# Mutating a minibinder against riboflavin kinase

The target was riboflavin kinase from the Parcubacteria group.

Target sequence: MYKVLAKIKGEVVRGAGRGKHLGIPTMNIQYQDIPNIQHGIYVCRICIDDVWRGAVMHFGPVLMFEPDTVTCEVHVFDFDQNVVGKDVEVEVVSYIRPIKMFDSIRLLIDAIENDCRVARLYFQTKQ

Starting binder sequence: MKAIEFQLYPFSMLNVAKALRKYGIDADKFEKFFLEQIKKTGKSPEEVFDDIIDHLPEKMEEIKR

Co-folded model of the target and the binder:
């Protein structure tokens, strides 16, 4: 089965990035206890209403906007419900990469789409 | 010209990527628009990004013109 690097319990809150109106839903987690892991992008799974789902997690700052604030943002695969206010549990599974600045928005988008692809493959091969 | 490096709200950028594909706009054109809006308005990058996200269909049509 998967090795769990950390467990994060918290409440889904509305994030500053304002993804709530547009397409792919995102979640910000107000964690109860700060996880003892490096800042980075991670493969994770999240339990929402007793159902575990595959996801990708950003844990750390948004360097261009809020470099001194640690955020926990989760993108849940194949999930489009608004769950603000619900309690969730995240199991952090695998480190993908550090948070970094990119020389172009094209490179930024490519990297984020690759993070999602890595995480989806992880769960496809670990059924 | 372009001395700026980018790291924005990562999963809001998935929404942007979806919109760019829907409207046939490449990421470099969006980047130019984003930087021009910062220069034109004098607002912070965060304020400009939030405005774009809040009015995404209108902004995509503006870029496409």
């Amino acid at each position: 089965m998967y090795k769990v690097l950390a467990k994060i319990k918290g409440e889904v809150v509305r994030g500053a990035g304002r993804g709530k109106h547009l397409g792919i839903p995102t979640m910000n987690i107000q964690y109860q206890d700060i996880p003892n892991i490096q800042h980075g992008i991670y493969v994770c799974r999240i339990c929402i209403d007793d159902v575990w789902r595959g996801a990708v997690m950003h844990f750390g700052p948004v360097l261009m906007f809020e470099p001194d604030t640690v955020t926990c943002e989760v993108h849940v695969f194949d999930f489009d419900q608004n769950v603000v206010g619900k309690d969730v549990e995240v199991e952090v599974v695998s480190y993908i990469r550090p948070i970094k600045m990119f020389d172009s928005i094209r490179l930024l988008i490519d990297a984020i789409e690759n993070d999602c692809r890595v995480a989806r493959l992880y769960f496809q091969t670990k059924q | 010209m372009k001395a700026i490096e980018f790291q924005l709200y990562p999963f809001s950028m998935l929404n942007v990527a979806k919109a760019l594909r829907k409207y046939g706009i490449d990421a470099d054109k969006f980047e130019k628009f984003f930087l021009e809006q910062i220069k034109k308005t004098g607002k912070s990058p965060e304020e400009v990004f939030d405005d774009i996200i809040d009015h995404l269909p209108e902004k995509m049509e503006e870029i496409k013109r």

Every structure and every effect on binding described here was predicted by computer, not measured.

## Leu20Phe + Glu46Val + Asp54Tyr

Given Leu20Phe + Glu46Val + Asp54Tyr, the variant was expected to bind about as well as the starting design. Phe20 rested against target Ile109, which leucine had only grazed. Val46 kept the contact with target Phe65 while removing a negative charge near target Glu66, and Tyr54 merely brushed the target loop from Gly19 to His21. These plausible local gains brought no clear benefit together, so the starting sequence remained the working design.

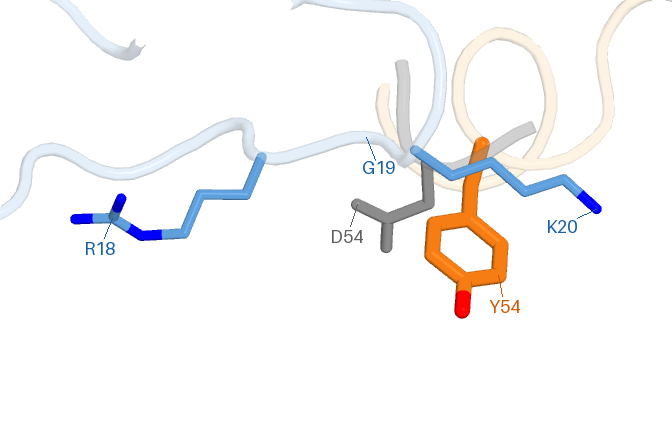
Asp54Tyr beside target Arg18, Gly19 and Lys20, with the old side chain in gray, the new one in orange and target residues in blue. Here and below, any dashes link polar atoms that lie close in one sampled model; some don't hold up in repeat predictions, and the text doesn't count them.

## Tyr9Glu + Phe30Asn

The binder carrying Tyr9Glu + Phe30Asn was predicted to underperform the working design by a wide margin. Tyr9 had lain against target Ala16, Val62 and Phe65, and Phe30 against target Ile105. The variant could not be placed reliably, so its contacts were unknown. Offering charged and polar groups to these nonpolar surfaces in place of aromatic rings was probably costly.

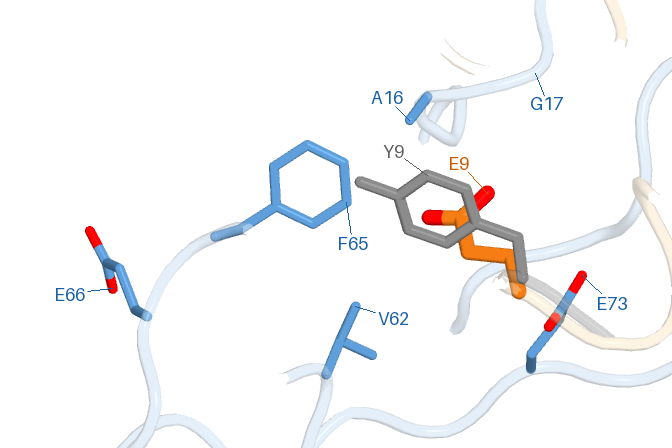
Tyr9Glu with target residues including Ala16, Val62 and Phe65.

## Tyr9Phe + Phe11His + Pro45Leu

With Tyr9Phe + Phe11His + Pro45Leu in place, predicted binding fell. Phe11 had occupied a site formed by target Val56 to His58, Glu73 to His75, and Ile112. The smaller, more polar His11 reached only target Thr26 and His75. Phe9 and Leu45 also both lost hold of target Phe65, so poorer packing at either site could have been responsible.

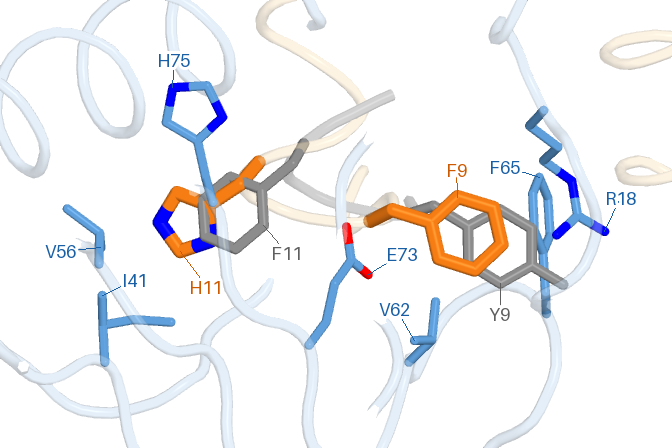
Phe11His and Tyr9Phe among target Val56, Val62, Phe65, Glu73 and His75.

## Asn15Gly + Asp28Glu + Glu31Leu

In terms of modelled binding, the Asn15Gly + Asp28Glu + Glu31Leu variant was severely impaired. Glu28 kept the charge of Asp28 but not its salt bridge to target Arg106, a reminder that such pairs also depend on geometry. Leu31 could not replace the hydrogen bond from Glu31 to the backbone of target Ile105, and Gly15 retained only a faint contact with target Ile24. Any of these losses may have contributed.

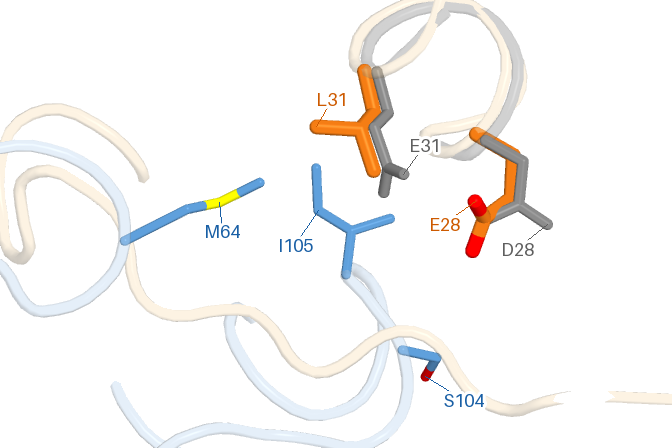
Glu31Leu and Asp28Glu near target Met64, Ser104 and Ile105, with the old binder overlaid on the new pose.

## Leu14Val + Glu31Ala

Leu14Val + Glu31Ala led to a large loss of predicted affinity. No trustworthy arrangement of the complex emerged, leaving only the old contacts as clues. Leu14 had spanned target His75, Ile112, Glu113 and Cys116, and valine is both shorter and less suited to a helix. Alanine, meanwhile, lacks the carboxylate with which Glu31 could bond to the target backbone.

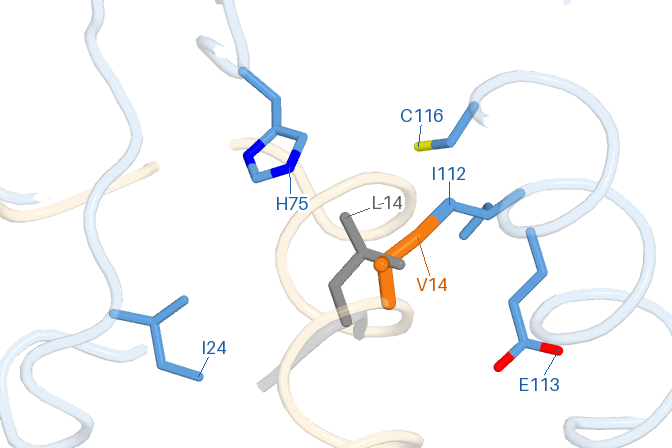
Leu14Val with target Ile24, His75, Ile112, Glu113 and Cys116.

## Pro10Val + Arg21Ser

Given Pro10Val + Arg21Ser, the variant was expected to fall far short of the working design in binding. Pro10, at the start of the binder's first helix, had nestled against target His58 and Ile112, while Arg21 had formed a salt bridge with target Glu113. The new pose was too uncertain to interpret, but losing either proline's rigidity or the charge pair could have mattered.

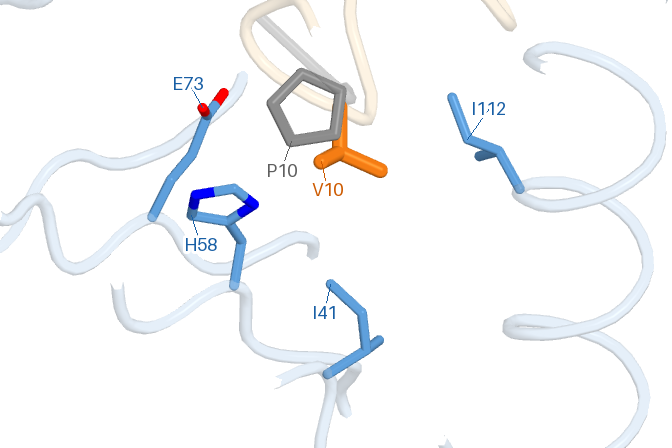
Pro10Val with target Ile41, His58, Glu73 and Ile112.

## Gln7Leu + Glu46Gln

With Gln7Leu + Glu46Gln, the binder underperformed the working design in the predictions. Gln7 had sat between two target loops, touching Val62, Leu63 and Ile99 to Met101 and hydrogen bonding to the backbone of Leu63 and Met64. Leu7 only skimmed target Met64. Gln46 still met target Phe65, which made position 7 the likelier cause, although it was not changed alone.

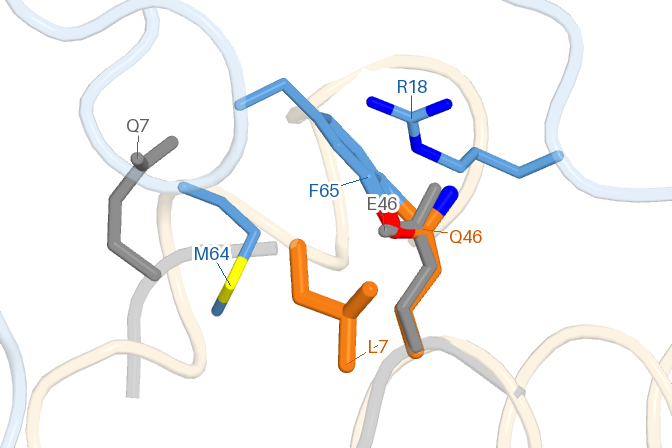
Gln7Leu and Glu46Gln near target Arg18, Met64 and Phe65, with the old binder overlaid on the new pose.

## Leu20Ile + Arg21Phe

With Leu20Ile + Arg21Phe in place, computed binding dropped sharply. Position 20 stayed at the fringe of target Ile109, whereas Phe21 gave up the salt bridge to target Glu113 and found no stable partner. Binder Leu14 also slipped away from target Glu113 and Cys116. This second setback involving Arg21 suggested that its charge helped hold the first helix against the target.

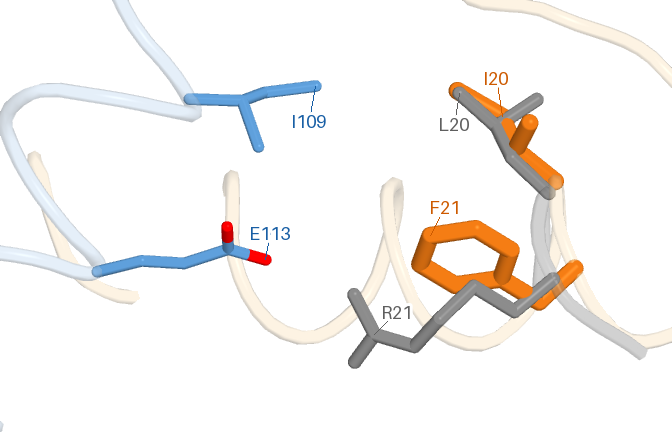
Arg21Phe and Leu20Ile with target Ile109 and Glu113.

## Ala27Glu + Glu31Asn

Predicted binding was greatly impaired in the Ala27Glu + Glu31Asn variant. The local contacts did not explain this: Glu27 added a salt bridge to target Arg106, and Asn31 preserved the contacts with target Ser104 and Ile105, including the hydrogen bond. Farther away, binder Phe11 lost target Val74 and binder Leu14 lost target Cys116, perhaps reflecting a shift in the overall fit.

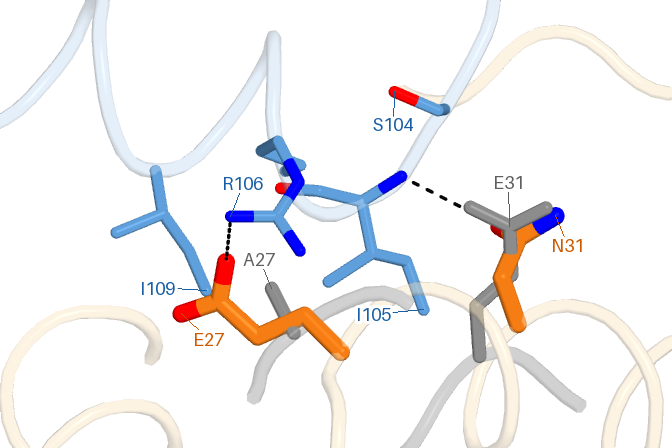
Glu31Asn and Ala27Glu beside target Ser104, Ile105, Arg106 and Ile109.

## Asn15Arg + Glu46Lys

Asn15Arg + Glu46Lys gave a gain in predicted affinity. Where Asn15 had leaned on target Ile24, the longer Arg15 lightly touched target Arg18, Gly19, Leu22, Ile24 and Thr26. Lys46 stayed against target Phe65 and removed the like-charge pairing with target Glu66. That relief may have helped, but valine and glutamine had also removed the charge in variants that did not improve, so neither mutation could be credited alone. Both were carried forward into the new working design.

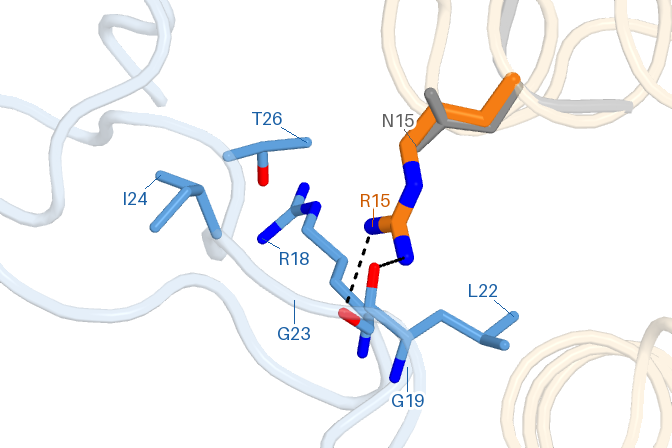
Asn15Arg beside target Arg18, Gly19, Leu22, Ile24 and Thr26.

## Phe11Asn + Phe30Leu

Given Phe11Asn + Phe30Leu, the variant was expected to bind far more weakly than the updated working design. Asn11 made hydrogen bonds to target Glu73 and His75 but abandoned the ring's contacts with target Val56 to His58 and Val74. Leu30 still met target Ile105. The new polar bonds were apparently a poor exchange for a ring that filled the site.

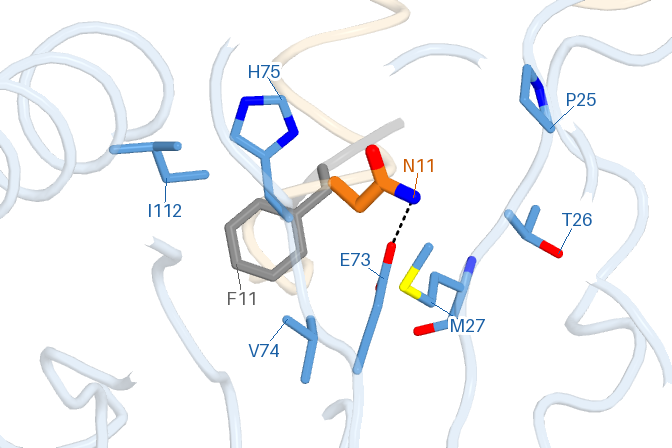
Phe11Asn with target residues including Thr26, Glu73, Val74 and His75.

## Ile4Trp + Glu5Lys + Met13Leu

The binder carrying Ile4Trp + Glu5Lys + Met13Leu was predicted to outperform the working design. Trp4 settled onto target Met64, which isoleucine had scarcely reached. Lys5 kept the contact with target Met101 and turned a likely repulsion from target Asp103 into a salt bridge. Leu13 covered more of the nonpolar face of the target helix, adding Ile105 and Leu108 to Ile109 and Ile112.

Both charge matching and fuller hydrophobic packing plausibly contributed, though their shares could not be separated. All three mutations joined the working design.

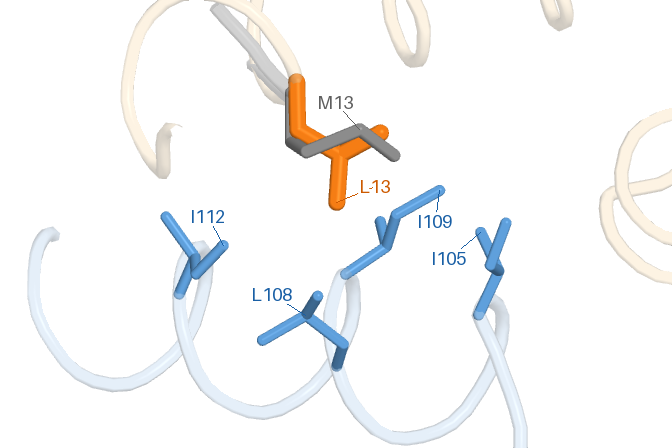
Met13Leu against target Ile105, Leu108, Ile109 and Ile112.

## Phe6Thr + Phe11Asn

With Phe6Thr + Phe11Asn in place, modelled binding fell steeply. Phe6 had contacted target Met64 and Asp103 to Ile105, with a main-chain hydrogen bond to target Phe102. Thr6 offered only a main-chain bond to target Met101, and neighbouring binder Gln7 lost its hydrogen bonds to the target. Asn11 again traded packing on target Val56 and His58 for polar bonds. The variant had probably lost two aromatic anchors at once.

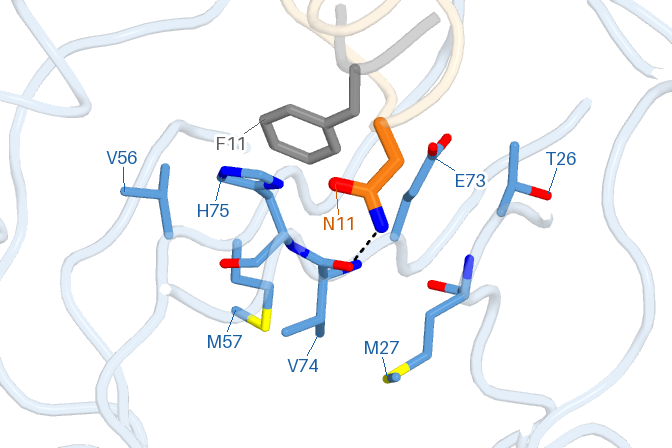
Phe11Asn among target Thr26, Val56, Glu73, Val74 and His75.

## Phe6Arg + Pro10Asn

As for predicted binding, the Phe6Arg + Pro10Asn variant was heavily impaired. Arg6 touched target Met64 and Met101 but left target Asp103 to Ile105 and lost the backbone bond to target Phe102. Asn10 made only glancing contacts where proline had fitted against target His58 and Ile112. Binder Tyr9 picked up those two residues, suggesting that the loop had rearranged without making good the loss.

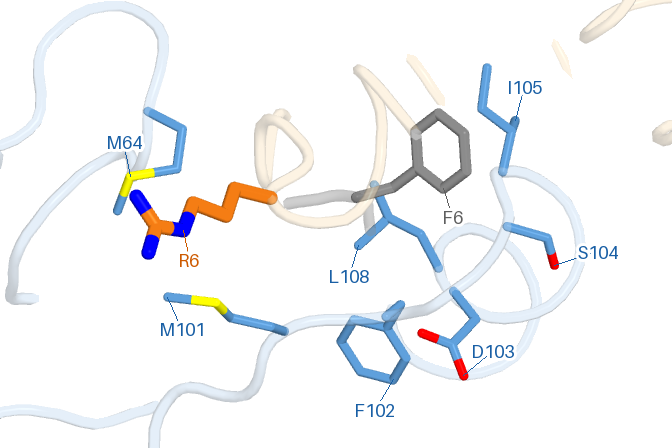
Phe6Arg with target Met64, Met101 to Ile105, and Leu108.

## Phe11Leu + Ile53Val

Phe11Leu + Ile53Val resulted in a loss of predicted affinity. Leu11 contacted target Thr26, Glu73 and His75 but, like histidine and asparagine before it, missed target Val56 and His58. Val53 kept target Leu22 and let go of target Arg18. Hydrophobic character alone seemed insufficient at position 11, although the shorter side chain at 53 may have shared the blame.

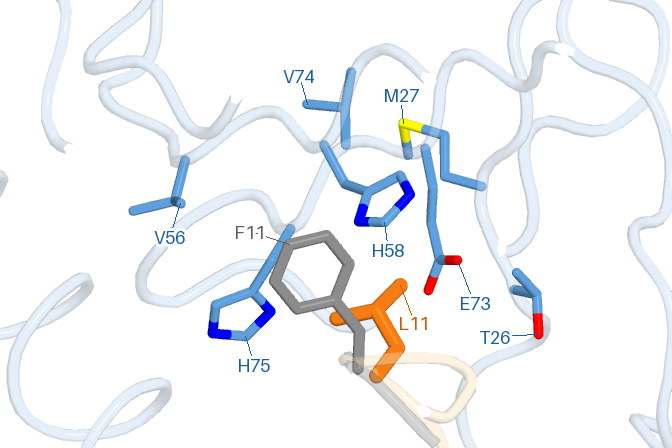
Phe11Leu among target Thr26, Val56, His58, Glu73 and His75.

## Arg15Leu + Glu31Tyr

Given Arg15Leu + Glu31Tyr, binding was expected to lag far behind that of the working design. Leu15 rested on target Ile24 and Tyr31 on target Ile105, but the hydrogen bonds that Arg15 and Glu31 had made to the backbone of those residues were gone. Even a hydrophobic target residue can present polar main-chain groups, and here they may have needed matching partners.

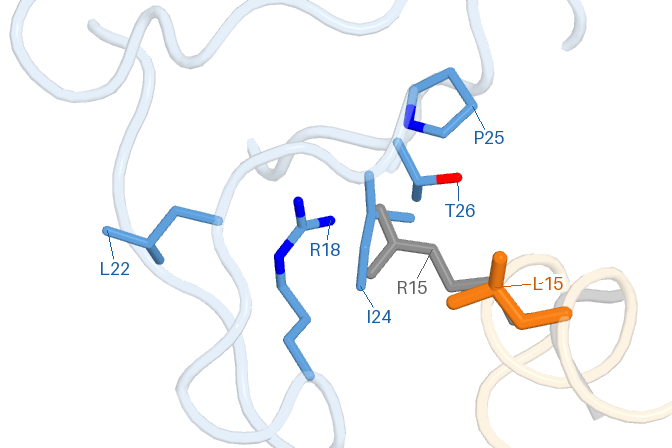
Arg15Leu beside target Arg18, Leu22, Ile24, Pro25 and Thr26.

## Gln7Asp + Ser12Gly + Ile53Leu

The binder carrying Gln7Asp + Ser12Gly + Ile53Leu was predicted to perform much like the working design. Unlike the earlier leucine, Asp7 preserved the hydrogen bonds to the backbone of target Leu63 and Met64, which may explain why it was tolerated. Position 12 remained marginal to the interface, and Leu53 exchanged target Arg18 and Leu22 for Ala16 and Gly17. These mutations were not carried forward.

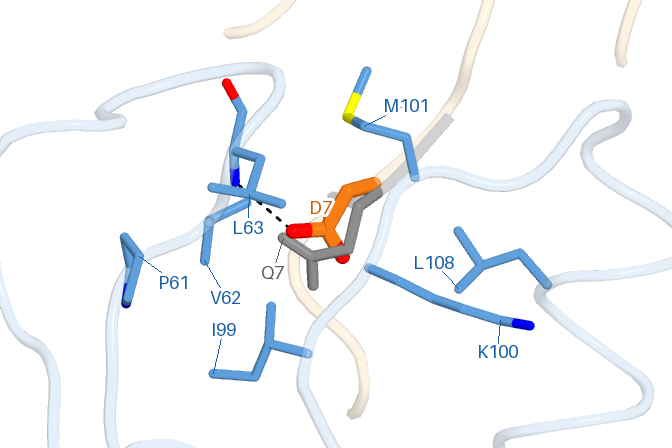
Gln7Asp with target Pro61 to Leu63, Ile99 to Met101, and Leu108.

## The final design

The best design overall combined Ile4Trp + Glu5Lys + Met13Leu + Asn15Arg + Glu46Lys. It was predicted to bind far better than the starting design, and its interface was modelled with confidence.

Final binder sequence: MKAWKFQLYPFSLLRVAKALRKYGIDADKFEKFFLEQIKKTGKSPKEVFDDIIDHLPEKMEEIKR

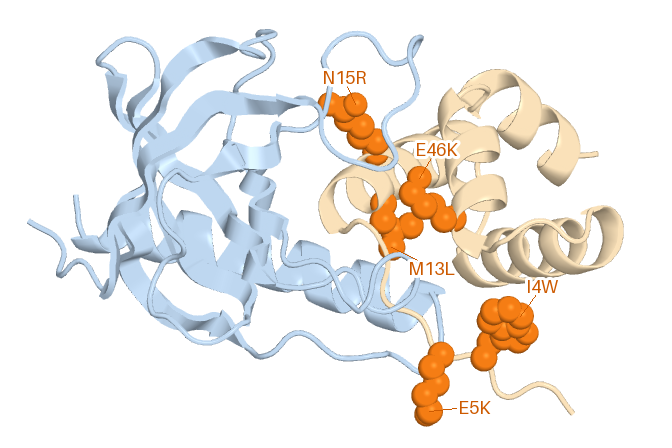
The final complex, with the target in pale blue, the binder in pale orange and side chains that differ from the start as orange spheres.

## What this target wants from a binder

The predictions favored an interface built around binder positions 6 to 14, although mutations always came in groups and each residue's role remained an inference. Phenylalanine suited position 11, reaching across the target strands to Val56 and His58, and position 6, between target Met64 and Ile105. Tyr9 and Pro10 supplied further packing, while leucines at 13 and 14 matched the target helix around Ile112. Trp4 added a broad ring against target Met64.

Around this core, the predictions favored polar side chains able to reach the target backbone: glutamine or aspartate at 7, arginine at 15 and glutamate at 31. They also favored complementary charges, with binder Lys5 facing target Asp103, binder Arg21 facing target Glu113 and binder Asp28 facing target Arg106, along with lysine at 46 in place of an acid near target Glu66.

The changes to avoid were those that recurred in variants with weaker predicted binding: replacing Phe6 or Pro10, shrinking Phe11, removing the charge of Arg21, and substituting Glu31, even when its hydrogen bond survived. Extra hydrogen bonds or salt bridges did not rescue variants that gave up the central aromatic packing.